# Tuning a nanobody against a bacterial nucleotide-binding protein

The target is a bacterial nucleotide-binding protein: MITSVDTNIILDLLIPGEPFSESSKVLLDRHLAKGKLIICEVVFAELAAGFPTEEELGCFLADTGMKVVSSNDRALFLAGSRWAEYSRRSARSRLLCGKCGHAFEVSCPECGTILGKRLHVLADFLIGAHALVQADCLLSRDLGLYRTYFADLKVVNSI

The starting nanobody, numbered sequentially along its chain, is: DVQLVESGGGLVQPGGSLRLSCAASGDISSFDAMGWYRQAPGKQRELVATIARKGSTHYADSVKGRFTISRDNAKNTVYLQMNSLRPEDTAVYYCNAERTDDSGDETEYWGQGTLVTVSS

A model of the two together, with the target as the first chain:
Amino acid sequence: MITSVDTNIILDLLIPGEPFSESSKVLLDRHLAKGKLIICEVVFAELAAGFPTEEELGCFLADTGMKVVSSNDRALFLAGSRWAEYSRRSARSRLLCGKCGHAFEVSCPECGTILGKRLHVLADFLIGAHALVQADCLLSRDLGLYRTYFADLKVVNSI
Amino acid sequence: DVQLVESGGGLVQPGGSLRLSCAASGDISSFDAMGWYRQAPGKQRELVATIARKGSTHYADSVKGRFTISRDNAKNTVYLQMNSLRPEDTAVYYCNAERTDDSGDETEYWGQGTLVTVSS
Repeated sequence: MITSVDTNIILDLLIPGEPFSESSKVLLDRHLAKGKLIICEVVFAELAAGFPTEEELGCFLADTGMKVVSSNDRALFLAGSRWAEYSRRSARSRLLCGKCGHAFEVSCPECGTILGKRLHVLADFLIGAHALVQADCLLSRDLGLYRTYFADLKVVNSI
Repeated sequence: DVQLVESGGGLVQPGGSLRLSCAASGDISSFDAMGWYRQAPGKQRELVATIARKGSTHYADSVKGRFTISRDNAKNTVYLQMNSLRPEDTAVYYCNAERTDDSGDETEYWGQGTLVTVSS
């Protein structure tokens, strides 16, 4: 069984005092025992923001048994296709909750400008498409976007 | 309600072969993965092989090249072909199935086990 891991599961292990750290650890250990843990390049880049060197990130991934598997062309095309569907359905200024998928509007409290959101969501589409094409499931605490635009993806939740 | 029933265990000489079967009471195409685990006396249960709904397989290093997992969706059955058996393969073999619901919660189902003994 090949299991892709979302950034939020990994951050649960890294952030001191995180309430989901034990459940995320149990989930990772269980899935590693069943096969392989992989991450895509987007997750790698998000993790890199929290590590002082590439070597330290590489050691962490080796110690936890996670391998980087780059997105192939089919995964990348699927990501773009699902993201285009999202863009057509959503108002340009509407946001999606990453946990439950609820759409809502946010405005700047200073000037009232309705905030755009498209750039914030593309990473999730890349992660979801990589998992759907190149893995059997995705471990994530946030189901919302995946329920709407990746209903064919099995998402395993730590909570 | 899912029931898993293993069969095909028994006594075999080293170098021999056995085929284990796991019959499910429900549609096996609905599971995310099915697999075989084993537990030798005094040891923890360990993974032997898995087959995902999409057909990808995974094997423990100790059995790779000797064991083959397969399934027949029409018969709701998963198989473990065990070749070149060794005394260290002696264990109770358990069938396992997993399903993830819409909330992301995993449920596991286990068979009762079938004993495999490899001894001269």

Every structure and outcome here is a computed prediction, and none comes from an experiment.

## 1. Mutant E98Y

Binder E98, in CDR3, lies against the target's helical K34 and forms a salt bridge with it. With tyrosine here, computed binding goes down, and the starting design remains the running best.

The mutant cannot be placed on the target with confidence, so its contacts are unknown. The bulky ring may simply not fit beside K34.

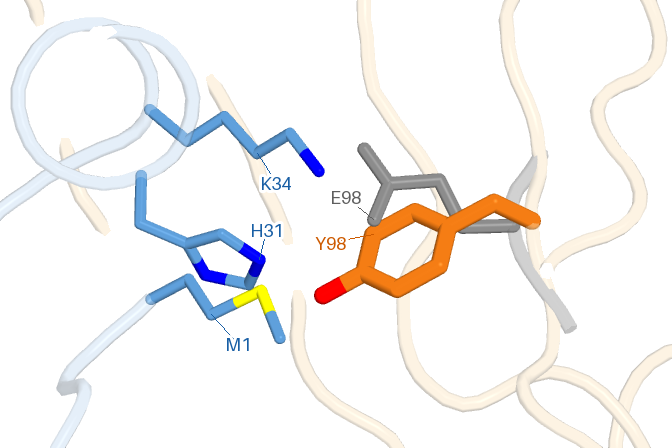
E98Y laid onto the earlier pose near target M1, H31 and K34, with the old side chain gray, the new one orange and target residues blue. Only one of the repeated predictions is pictured each time, with dashes for its possible hydrogen bonds; a bond that most other predictions lack is treated as absent in the text.

## 2. Mutant T100I

Binder T100, also in CDR3, rests on V156 in the target's C-terminal loop. Isoleucine is expected to enhance affinity greatly, and this mutant becomes the running best.

I100 still touches V156, now also leans on target K154, and hydrogen-bonds to that lysine through its own backbone. Isoleucine keeps threonine's branched shape but is larger and nonpolar, which probably suits the valine and the lysine's hydrocarbon stem.

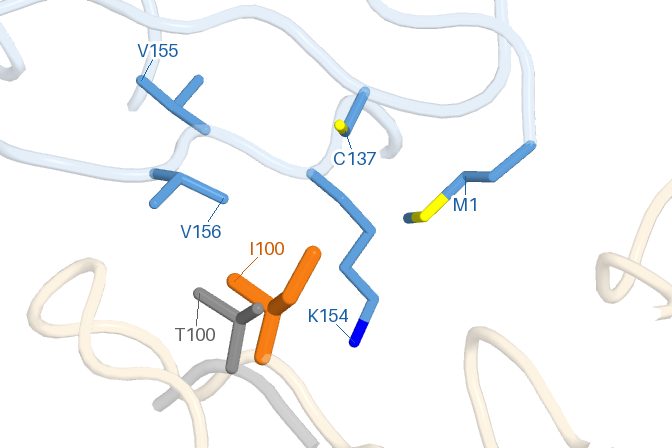
T100I with target M1, C137, K154, V155 and V156.

## 3. Mutant K54R

In CDR2, binder K54 hydrogen-bonds to the backbone of target L132 and A135. The calculation disfavors arginine, so lysine stays.

R54 keeps the bond to L132 but not to A135. Nearby, binder H58 leaves target K34, while binder T50 gains a bond to the target backbone at M1. Since the charge is unchanged, arginine's broader tip may be the poorer fit.

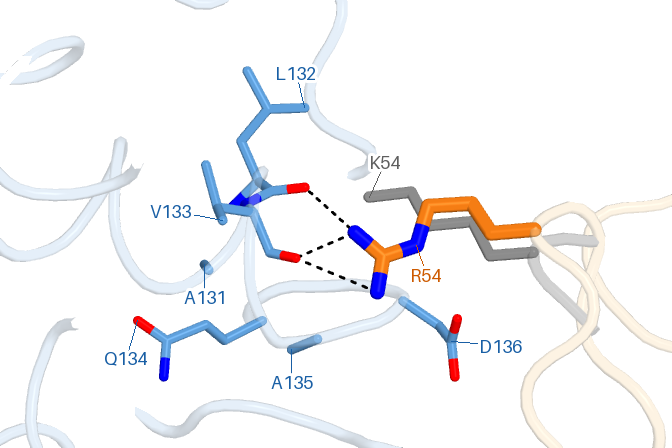
K54R beside target A131 through D136, including L132 and A135.

## 4. Mutant A52M, K54G, H58Y

All three mutations fall in CDR2. Binder A52 touches target M1 and D136, K54 bonds to the backbone of L132 and A135, and H58 lies against K34 and G35. The modelled interface deteriorates, and the set is dropped.

M52 keeps alanine's partners, G54 makes no lasting contact, and Y58 shifts to target M1, I2 and D136, hydrogen-bonding to the aspartate. Binder E108 gains a salt bridge to target K34, but binder T50 and S56 lose their bonds to the K34 backbone and D136, respectively. Those losses may contribute, though no single mutation can be blamed.

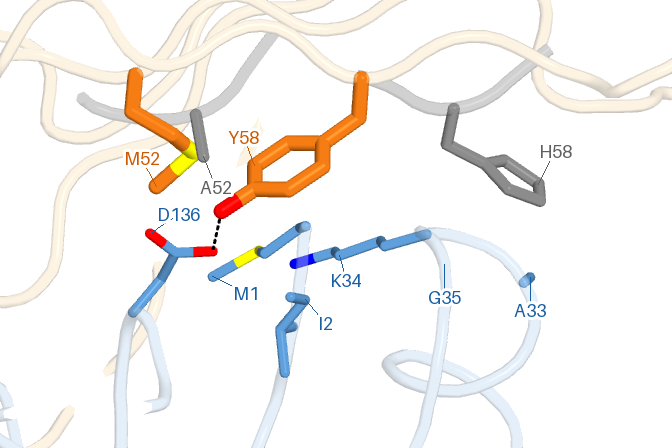
H58Y and A52M with target M1, I2, A33, K34, G35 and D136.

## 5. Mutant A52M, S56N, D105T

In CDR2, binder A52 touches target M1 and D136, while S56 touches I2 and hydrogen-bonds to D136. D105, in CDR3, has no stable partner. Computed binding goes up, and all three mutations enter the running best.

M52 retains both partners, and N56 keeps the D136 bond. T105 hydrogen-bonds to target S158 and rests on I159. Binder H58 now meets target M1 and I2 and bonds to D136, while T50 and K54 give up their bonds to the target backbone. Closer engagement of both target termini could explain the gain, but the credit belongs to the set.

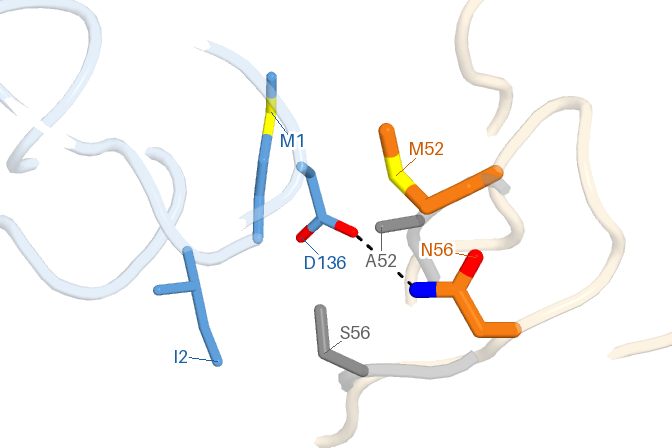
A52M and S56N with target M1, I2 and D136.

## 6. Mutant E108D

Binder E108, in CDR3, lies along target R30 and forms salt bridges with R30 and K34. Shortening it to aspartate leaves computed binding essentially unchanged, and glutamate is retained.

D108 pairs only with K34, and binder E106 also loses its bridge to R30. The R30 bridges therefore seem dispensable in this background.

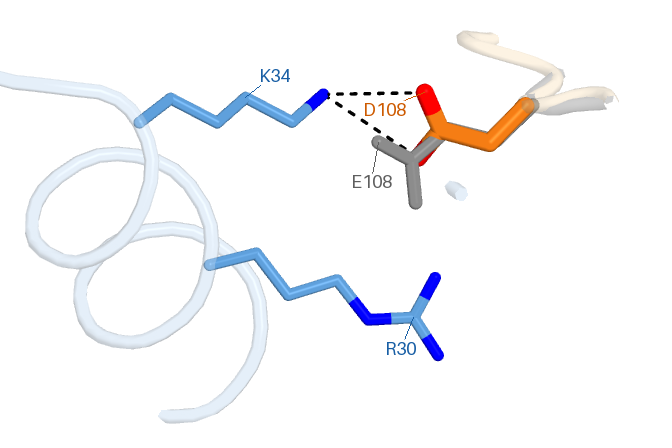
E108D with target R30 and K34.

## 7. Mutant G104F

Binder G104, in CDR3, makes backbone-to-backbone hydrogen bonds with target N157 and S158. Phenylalanine is expected to reduce affinity, so the running best keeps glycine.

F104 preserves those bonds and adds contact with target L143, R147 and V155, but binder S103 loses its backbone bond to N157. The loop may need glycine's flexibility or small size. Extra contact alone does not make a better interface.

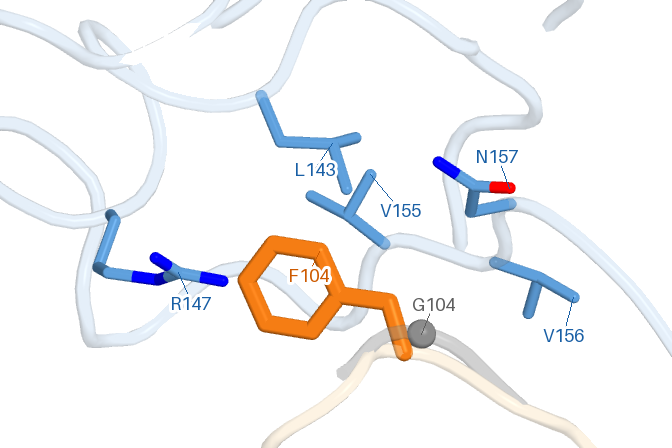
G104F with target L143, R147, V155, V156 and N157.

## 8. Mutant E98T

Binder E98 still forms its salt bridge with target K34. With threonine in its place, the modelled interface improves, giving a new running best.

T98 hydrogen-bonds to K34. Binder E108 now lies against that lysine too, while E106 loses its bridge to it. A small polar residue may relieve crowding among the binder's acidic side chains. Together with the tyrosine result, this suggests that compactness matters more here than charge.

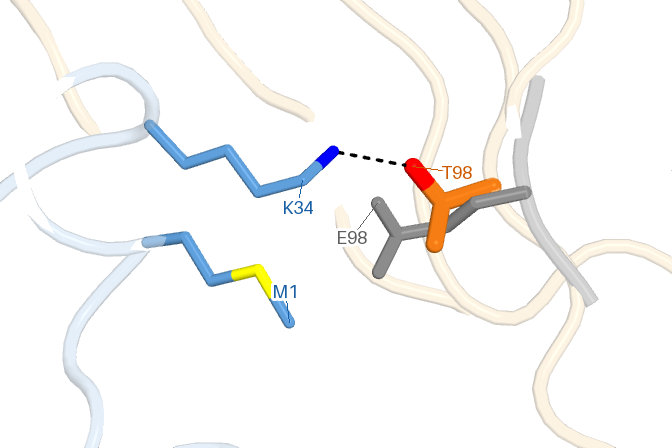
E98T with target M1 and K34.

## 9. Mutant E106D

Binder E106, in CDR3, forms a salt bridge with target R30, hydrogen-bonds to H31, touches H31 and V156, and pairs backbones with S158. Aspartate sends computed binding sharply down and is not adopted.

No reliable bound structure emerges. Aspartate has the same charge but is one methylene shorter, so reach is the likely problem: glutamate can span from the target's C-terminal loop to its helix.

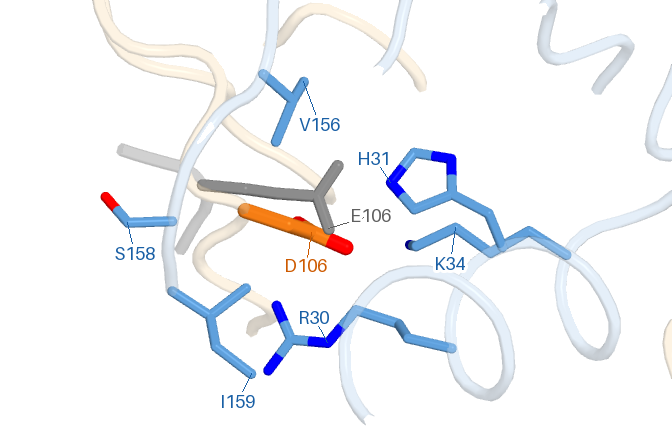
E106D laid onto the earlier pose, with target R30, H31, K34, V156, S158 and I159.

## 10. Mutant I100Y

Binder I100 sits against target K154 and V156, with a backbone hydrogen bond to K154. Tyrosine is disfavored by the calculation, and isoleucine stays.

Y100 touches both residues and reaches target M1, but the backbone bond disappears. Binder E106 regains its bridge to K34 yet leaves V156, and E108 no longer lies against K34. The ring probably nudges CDR3 out of place, whereas isoleucine fills the space that threonine leaves without overfilling it.

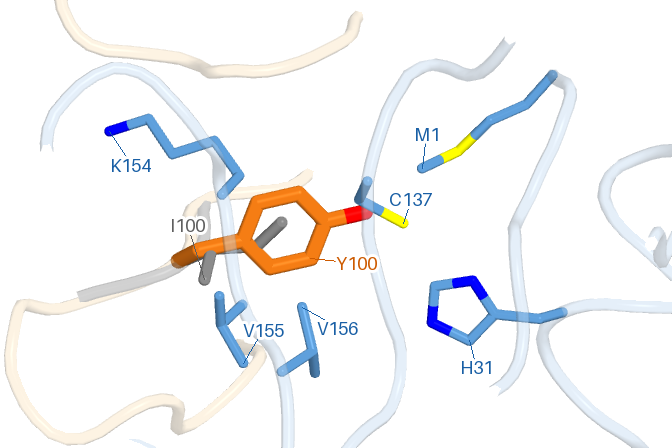
I100Y with target M1, H31, C137, K154, V155 and V156.

## 11. Mutant H58L

In CDR2, binder H58 contacts M1 and I2 on the target's first strand and hydrogen-bonds to D136. Leucine makes no appreciable difference to predicted affinity, so the running best is unchanged.

L58 touches only M1. The I2 contact and D136 bond seem to add little, or leucine's nonpolar contact with methionine may offset their loss.

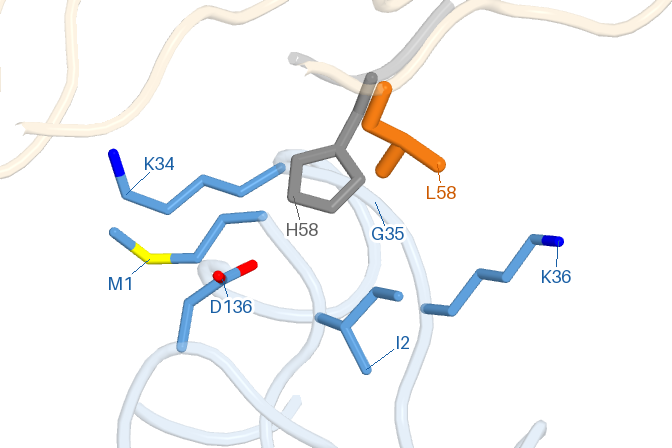
H58L with target M1, I2, K34, G35, K36 and D136.

## 12. Mutant M52H, G104E, E106Q

Binder M52 in CDR2 rests on target M1 and D136. In CDR3, G104 pairs with the backbone of N157 and S158, while E106 engages R30, H31, V156 and S158. The modelled interface deteriorates severely, and none of these mutations is kept.

The prediction settles on no trustworthy arrangement, and the mutations cannot be separated. Replacing G104 and neutralizing E106 are plausible causes, since both positions have proved sensitive alone, but M52H could also contribute.

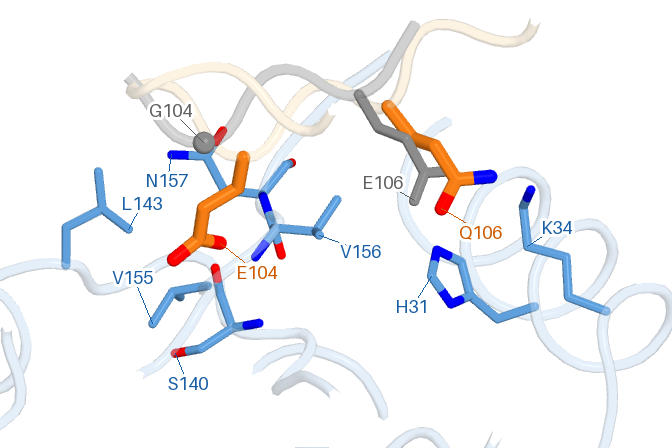
E106Q and G104E laid onto the earlier pose, with target H31, K34, S140, L143, V155, V156 and N157.

## 13. Mutant T105I

Binder T105, in CDR3, hydrogen-bonds to target S158 and touches the terminal I159. Computed binding holds level with isoleucine, and threonine remains.

I105 keeps the I159 contact but has no hydroxyl to bond with S158. That bond appears to be optional.

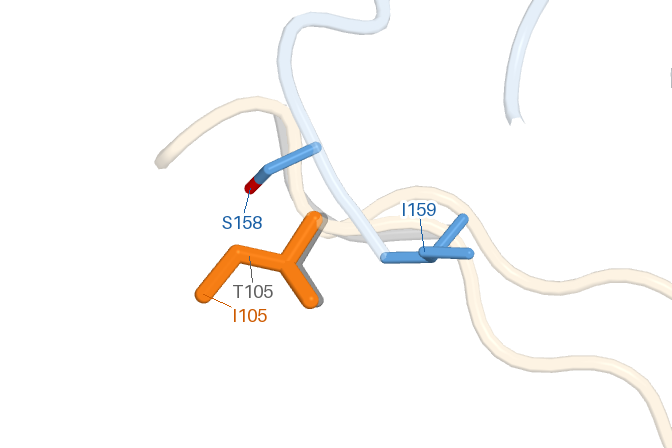
T105I with target S158 and I159.

## 14. Mutant T105R

Binder T105, with its links to target S158 and I159, is now replaced by arginine. The calculation has no clear preference, so the running best stands.

R105 lies against I159 and hydrogen-bonds to its backbone. Polar, nonpolar and positive side chains all touch I159 and fare alike, suggesting a permissive position at the edge of the interface.

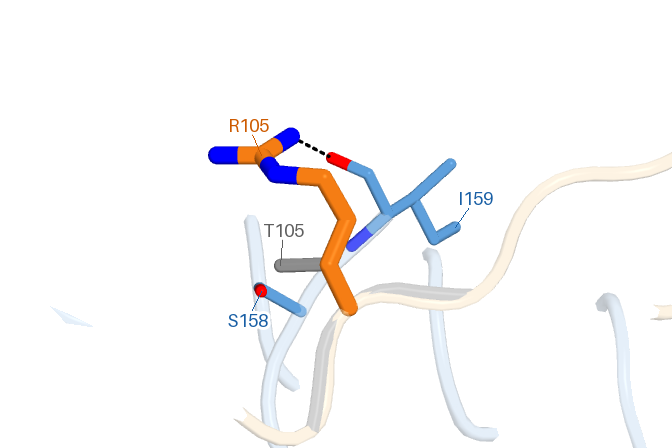
T105R with target S158 and I159.

## 15. Mutant E108D

With T98 now in place, binder E108 lies against target R30 and K34 and forms salt bridges with both. Aspartate again leaves predicted affinity about the same and is not carried forward.

D108 keeps both bridges but loses the close packing. Unlike position 106, this position seems to accept either length of acid, perhaps because the flexible basic side chains can move to meet it.

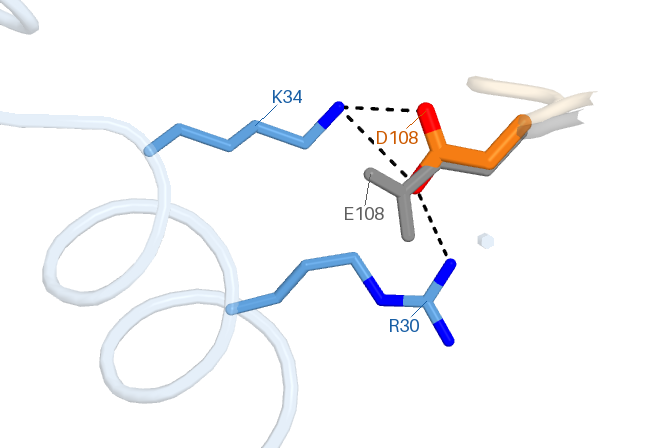
E108D with target R30 and K34.

## What this target wants from a binder

The best design overall is mutant 8, carrying A52M, S56N, E98T, T100I and D105T. Its interface is confidently modelled, and its computed binding is far above that of the start.

Its sequence is: DVQLVESGGGLVQPGGSLRLSCAASGDISSFDAMGWYRQAPGKQRELVATIMRKGNTHYADSVKGRFTISRDNAKNTVYLQMNSLRPEDTAVYYCNATRIDDSGTETEYWGQGTLVTVSS

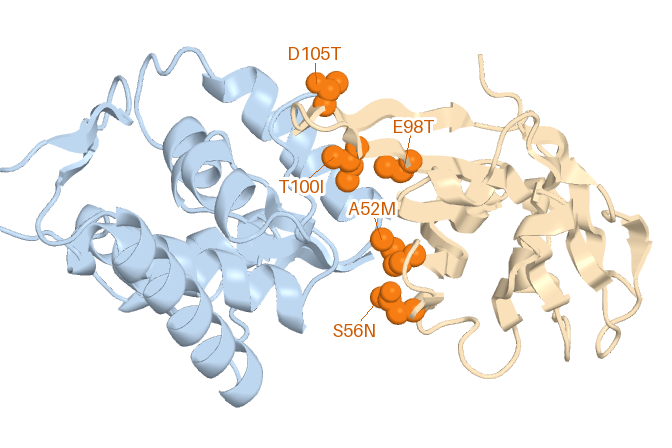
The final complex, with the target pale blue, the binder pale orange and side chains that differ from the start as orange spheres.

The predictions favor a CDR3 that follows the target's C-terminal loop. Binder position 100 does best with a branched, nonpolar side chain against target K154 and V156. Binder residues 103, 104 and 106 bond to N157 and S158 through their backbones, with glycine preferred at 104.

Facing the target helix at R30, H31 and K34, the calculation favors a full-length glutamate at binder position 106, a small polar residue at 98, and either acid at 108.

In CDR2, binder M52, N56 and H58 cover target M1, I2 and D136, although M52 and N56 are favored only as part of a set. Binder D32 in CDR1 pairs with target K154 but is never varied. Positions 58 and 105 offer some freedom.

The predictions argue against aromatic rings at binder positions 98, 100 and 104, arginine at 54, and above all a shorter acid at 106.